Researcher: How does a binder grip a site made largely of strands and loops, where greasy side chains sit among charged and polar ones? The target is a SpoVG family protein from unclassified Candidatus Peregrinibacteria.

Its sequence is: MTDFQISDVRIIPVHPNGGLVAFASCIINRKLYLSSIAIHKKLDGSGLRLTYPTKKGSGKDFTIFHPLEPSLSKTMEEAVFAEYQRLYD

The starting design is a helical minibinder of 94 residues: SEAAEAIAEALKELSPMEQARDIDEYVMAVIAAEASDDPEETIEIAADYIATSLEEDSGEKLDKKELVEFLRKALKEYGDDPDAFFEFLQELLS

Modeller: In general, it must cover the greasy groups without leaving polar ones buried and unpaired. Every structure here is a prediction, and every binding effect is computed from the predicted interface, not measured.

Researcher: Do alanine in place of Asp24 and valine in place of Ile31, in the binder's second helix, plus histidine in place of Asp37 in the following loop, push affinity up or down?

Modeller: The starting design has no reliable placement on the target, so the old contacts are unknown. Predicted affinity goes down. The variant has no reliable placement either, so contacts cannot explain why.

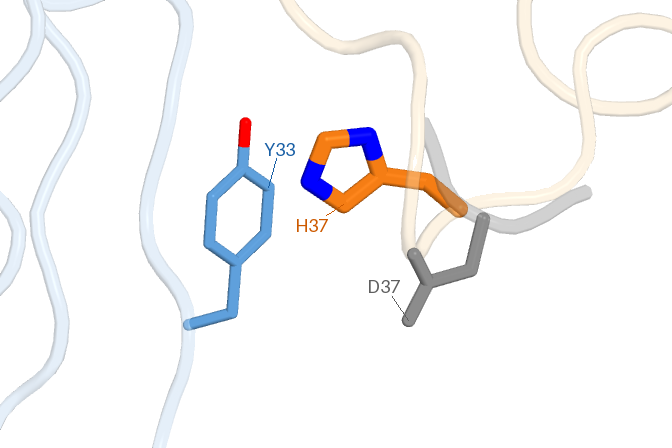
Overlay of histidine in place of Asp37 near target Tyr33, with the old side chain gray, the new one orange and the target blue. Only one of the repeated predictions is pictured each time, with dashes for its possible hydrogen bonds; a bond that most other predictions lack is treated as absent in the text.

Researcher: Is binding tighter or looser with proline in place of Glu25, leucine in place of Ala29 and, in the third helix, phenylalanine in place of Tyr49?

Modeller: Their original partners are also unknown. Binding is predicted to be looser, and the pose stays uncertain. Proline may disrupt the second helix, but its effect is not isolated.

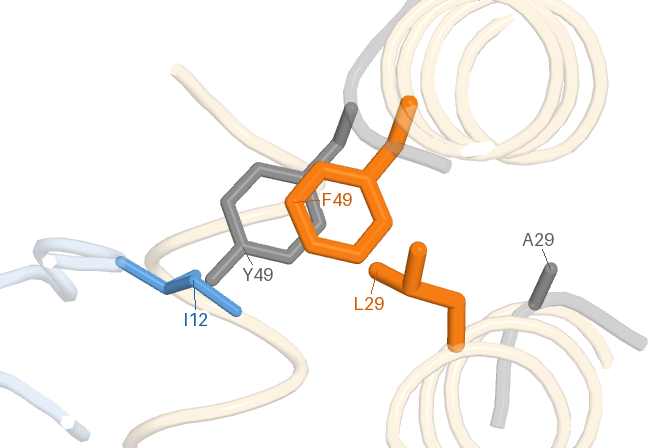
Overlay of phenylalanine in place of Tyr49 and leucine in place of Ala29, with target Ile12.

Researcher: Could serine in place of Pro39 weaken the interaction?

Modeller: That proline opens the third helix, with no contacts I can assign. Yes, the prediction is weaker binding. No trustworthy pose emerges, though proline's rigidity may help start the helix.

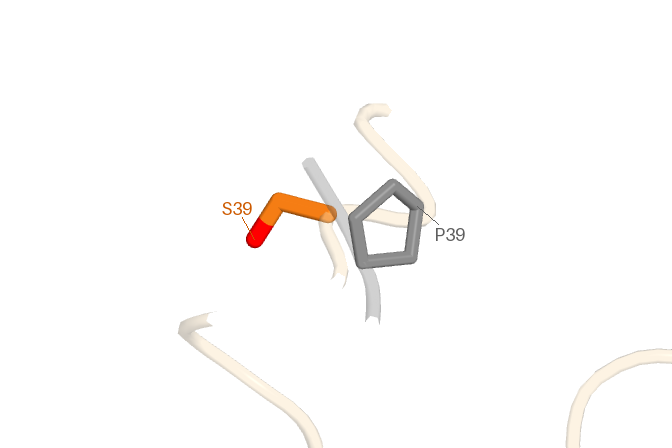
Overlay of serine in place of Pro39, with no target residue close enough to draw.

Researcher: Assess whether leucine in place of Met17 damages binding.

Modeller: Met17 lies early in the second helix, its partners unknown. Predicted binding is about the same. Exchanging these hydrophobic side chains leaves the placement unresolved, and the starting design remains the running best.

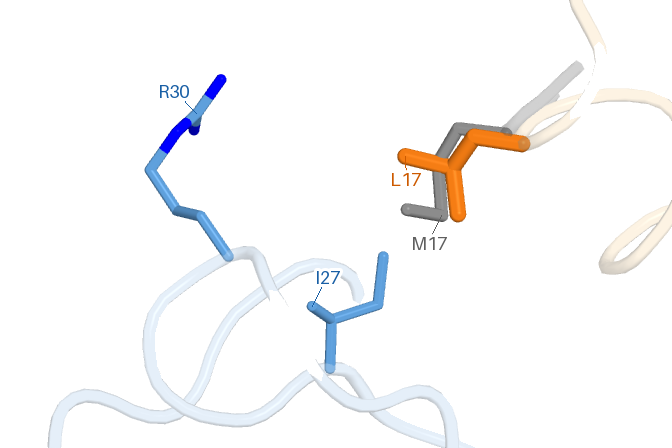
Leucine in place of Met17, with target Ile27 and Arg30.

Researcher: Gain, loss or no change from phenylalanine in place of Glu25?

Modeller: Glu25, in the second helix, has no assignable partner. The prediction is a large gain, making this the running best. The binder now has a defined pose, with the ring against target Arg10 and Ile12. It probably covers the isoleucine and the arginine's hydrocarbon stem better than a charged glutamate can.

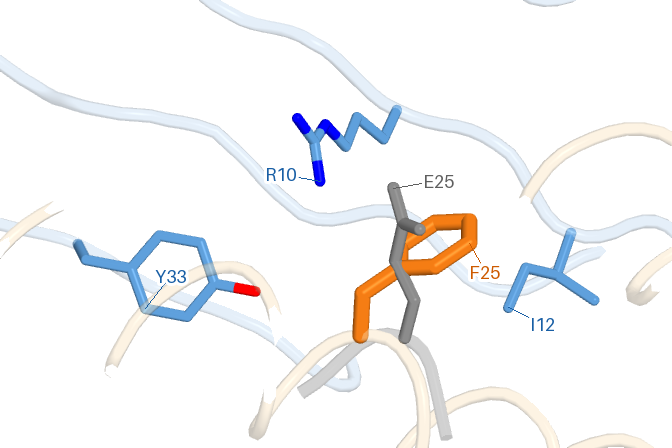
Phenylalanine in place of Glu25, with target Arg10, Ile12 and Tyr33.

Researcher: From there, does affinity rise or fall with glutamate in place of Arg21, threonine in place of Phe25 and alanine in place of Met28?

Modeller: All sit in the second helix. Arg21 forms a salt bridge with target Asp8 and rests on target Tyr33, though near the like-charged Arg10. Phe25 covers target Arg10 and Ile12, while Met28 spans target Ile12, Phe23, Ala24, Ser25 and Ser36. Predicted affinity falls sharply, and the pose becomes uncertain. Lost packing and an acid facing Asp8 could both contribute.

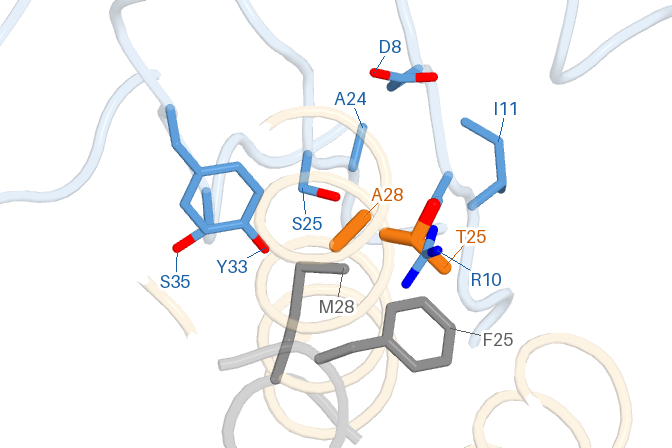
Overlay of alanine in place of Met28 and threonine in place of Phe25, with target residues including Arg10, Ala24 and Ser25.

Researcher: Does the variant with glutamine in place of Ala74 bind more tightly or more loosely than the running best?

Modeller: Ala74, in the fourth helix, makes no consistent target contact. The variant is predicted to bind far more loosely, with no settled placement. Contacts don't explain this; perhaps the larger side chain disturbs the binder's fold.

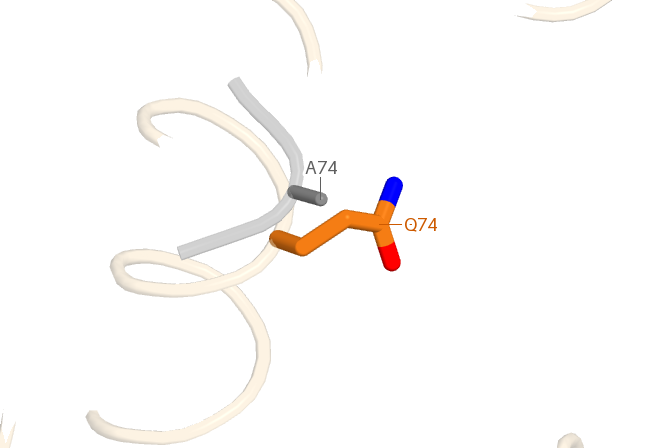
Glutamine in place of Ala74, with no target residue close enough to draw.

Researcher: Could arginine in place of Asp24, glycine in place of Ala29 and leucine in place of Ala35 weaken the interaction?

Modeller: Along the second helix, Asp24 hydrogen-bonds to target Tyr33 and Ser35, and Ala29 grazes target Ile12. Ala35 meets target Phe23 and makes a backbone hydrogen bond to target Asn17. Yes, much weaker binding is expected, without a dependable pose. Charge reversal, a helix loosened by glycine and crowding by leucine are all plausible causes.

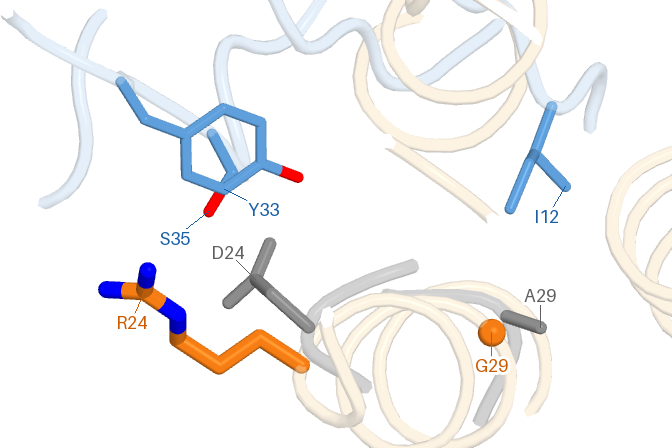
Overlay of arginine in place of Asp24 and glycine in place of Ala29, with target Ile12, Tyr33 and Ser35.

Researcher: Assess whether serine in place of Pro39 damages binding now that the binder carries Phe25.

Modeller: Pro39 has no lasting contact with the target in this pose. Predicted binding suffers badly, and the placement becomes unreliable. Serine loses in both backgrounds, suggesting that proline helps shape the turn into the third helix.

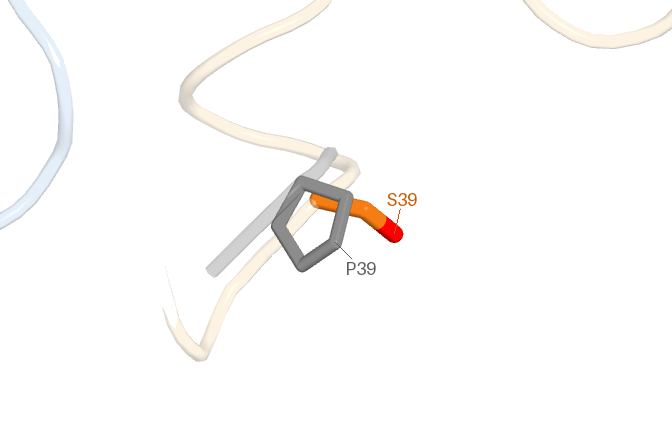
Overlay of serine in place of Pro39, with no target residue within drawing range.

Researcher: Gain, loss or no change from proline in place of Asp24, tyrosine in place of Ser36 and methionine in place of Glu41?

Modeller: Asp24 bonds to target Tyr33 and Ser35. The binder's loop residue Ser36 rests against target Val14 and hydrogen-bonds to the backbone of target His15, while Glu41, in the third helix, also bonds to that histidine. The prediction is a large loss, leaving no clear pose. Proline may kink the helix, and the other two changes may undo the polar contacts with His15, but their shares cannot be separated.

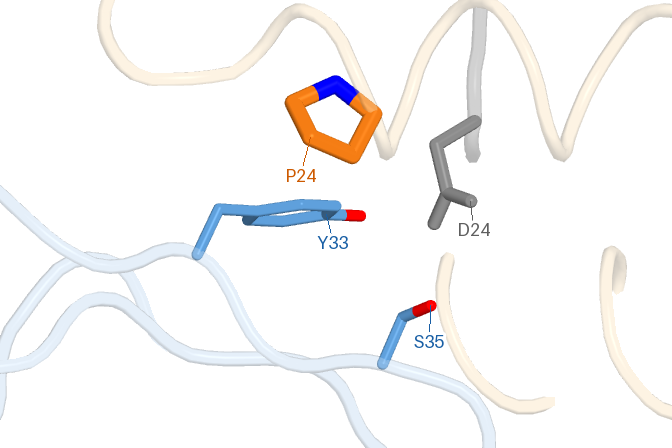
Overlay of proline in place of Asp24, with target Tyr33 and Ser35.

Researcher: Does serine in place of Ala35 push affinity up or down?

Modeller: This alanine, at the end of the second helix, touches target Phe23, and its backbone bonds to target Asn17. Predicted affinity moves in neither direction, it seems, so the running best keeps alanine. Serine retains the backbone bond but loses the Phe23 contact, which suggests that this bit of packing is dispensable.

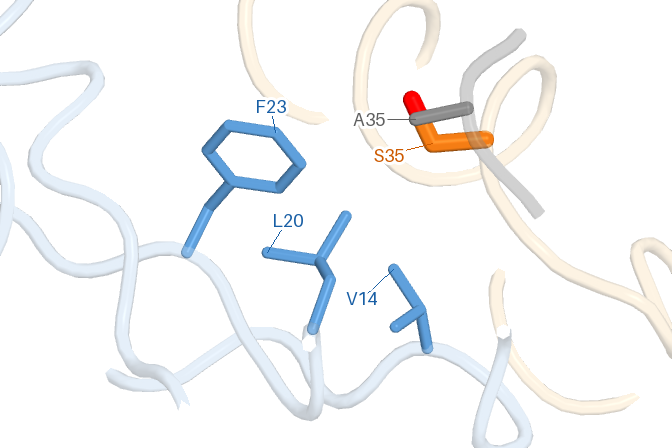
Serine in place of Ala35, with target Val14, Leu20 and Phe23.

Researcher: Is binding tighter or looser with isoleucine in place of Met28, glutamine in place of Asp37 and leucine in place of Glu41?

Modeller: Met28 lies across the target's strands around Ile12 and Phe23. Asp37 leans on target His15 and Asn17, and Glu41 bonds to that same histidine. Modelled binding is far looser, and the placement is in doubt. Branched isoleucine may fit poorly where flexible methionine lies, and leucine cannot supply glutamate's hydrogen bond, though neither change is tested alone.

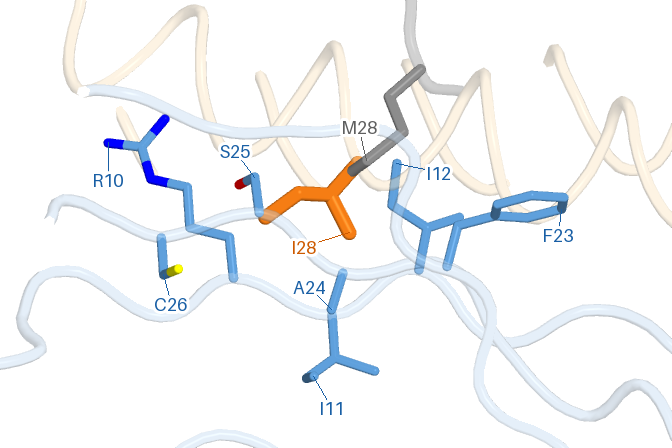
Overlay of isoleucine in place of Met28, with target residues including Ile12, Phe23, Ala24 and Ser25.

Researcher: Could glycine in place of Ser36, alanine in place of Asp37 and serine in place of Thr42 weaken the interaction?

Modeller: Ser36 meets target Val14 and His15, and Asp37 meets target His15 and Asn17. Thr42, in the third helix, only brushes target Pro13, Val14 and His15. Yes, the interaction is predicted to weaken greatly. With no reliable pose, I can only infer that trimming all three leaves the binder's loop too mobile or too sparse to hold the target's loop.

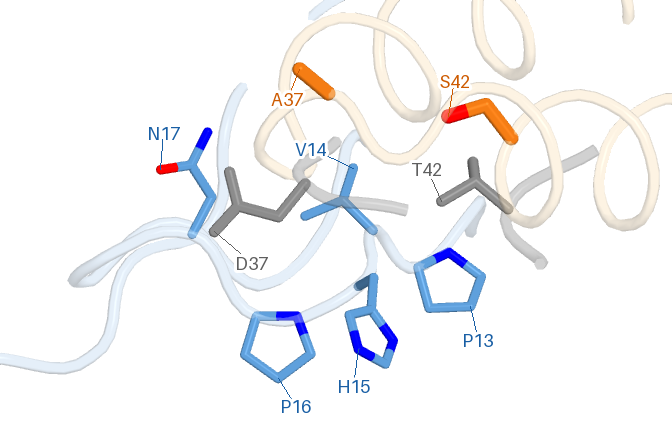
Overlay of alanine in place of Asp37 and serine in place of Thr42, with target Pro13 through Asn17.

Researcher: Assess whether arginine in place of Ala32 damages binding.

Modeller: Ala32, in the second helix, nestles against target Ile12 and Phe23. Predicted binding suffers severely, and the binder loses its defined placement. The likely reason is that a long, charged side chain has no room in a snug, greasy spot suited to a methyl group.

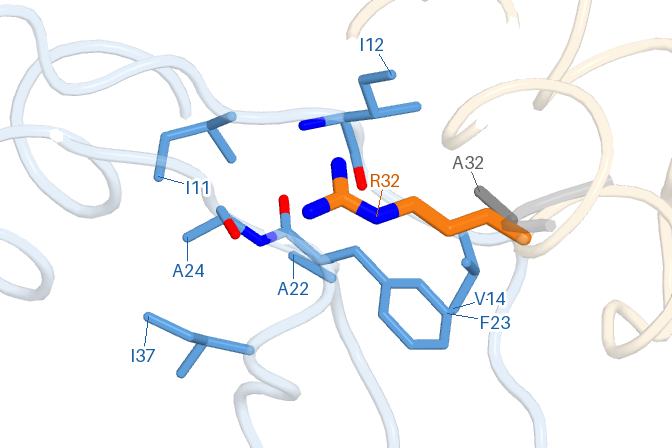
Overlay of arginine in place of Ala32, with target residues including Ile12, Val14 and Phe23.

Researcher: Gain, loss or no change from alanine in place of Ile23, glycine in place of Asp37 and glutamine in place of Tyr49?

Modeller: Ile23, in the second helix, has no regular target partner. Asp37 touches target His15 and Asn17, and Tyr49 lies against target Arg10. A gain is predicted, and all three changes enter the running best.

Ala23 still makes no consistent contact. Gly37 forms a backbone-to-backbone hydrogen bond with target His15, Gln49 bonds to target Tyr88 and the backbone of target Ile11, and binder Ala46 now reaches target Ile12. Glycine's flexibility may let the loops pair, while glutamine's amide may suit the strand's exposed backbone. No single change can take the credit.

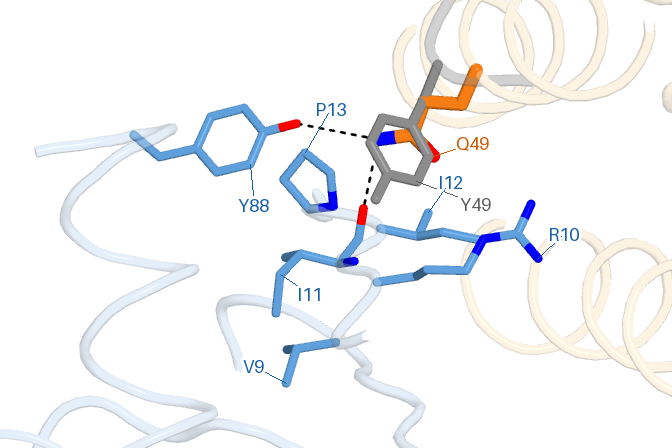
Glutamine in place of Tyr49, with target residues including Arg10, Ile11 and Tyr88.

Researcher: Does affinity go up or down with arginine in place of Ala20, asparagine in place of Asp22 and glutamine in place of Ser53?

Modeller: In the second helix, Ala20 has no stable target contact and Asp22 forms a salt bridge with target Arg10. Ser53, in the third helix, just skims that arginine. Predicted affinity goes up, so this becomes the running best.

Gln53 now lies against Arg10, while neither Arg20 nor Asn22 keeps a target partner, and binder Asp24 loses its bond to target Ser35. The longer glutamine may make up for the lost salt bridge, but the contacts only partly explain the gain, and the three changes come together.

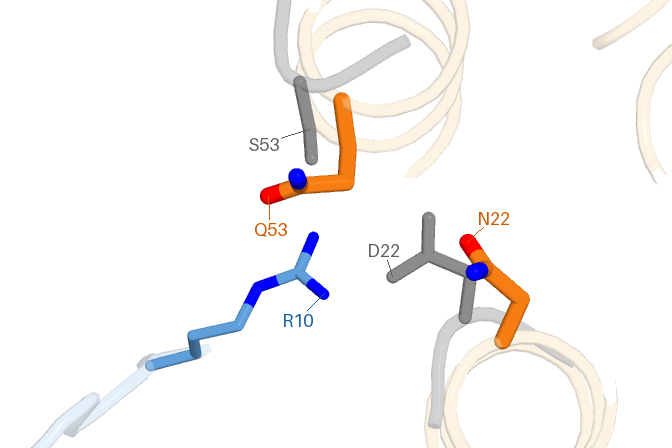
Glutamine in place of Ser53 and asparagine in place of Asp22, with target Arg10.

Researcher: Which design is best overall?

Modeller: That last variant, which carries Arg20, Asn22, Ala23, Phe25, Gly37, Gln49 and Gln53. It is predicted to bind far better than the starting design, with a confidently modelled interface.

Its sequence is: SEAAEAIAEALKELSPMEQRRNADFYVMAVIAAEASGDPEETIEIAADQIATQLEEDSGEKLDKKELVEFLRKALKEYGDDPDAFFEFLQELLS

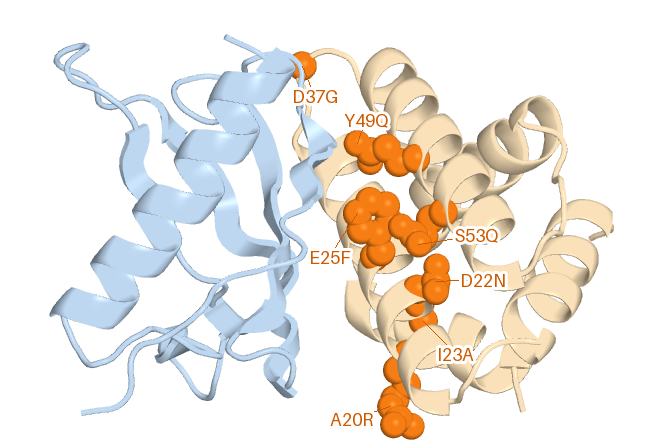
The whole final complex, with the target pale blue, the binder pale orange and the side chains that differ from the start as orange spheres.

Researcher: So what does this target want from a binder?

Modeller: The predictions favor a hydrophobic face on the second helix. The clearest evidence is for an aromatic ring at binder position 25, over target Arg10 and Ile12, and a small side chain at 32, against target Ile12 and Phe23. Binder Met28 makes the broadest contact, flanked by Ile31, while Arg21 and Asp24 rest on target Tyr33. Position 35 accepts alanine or serine.

Around that core they favor polar contacts, though these are only tested in combination: binder Ser36, Gly37 and Glu41 bonding to target His15, Gln49 bonding to the backbone of target Ile11, and Gln53 lying along target Arg10. They disfavor glutamate at 25, arginine at 32 and probably proline within the second helix. They also favor keeping Pro39 and Ala74, which make no steady contact but may hold the binder in shape.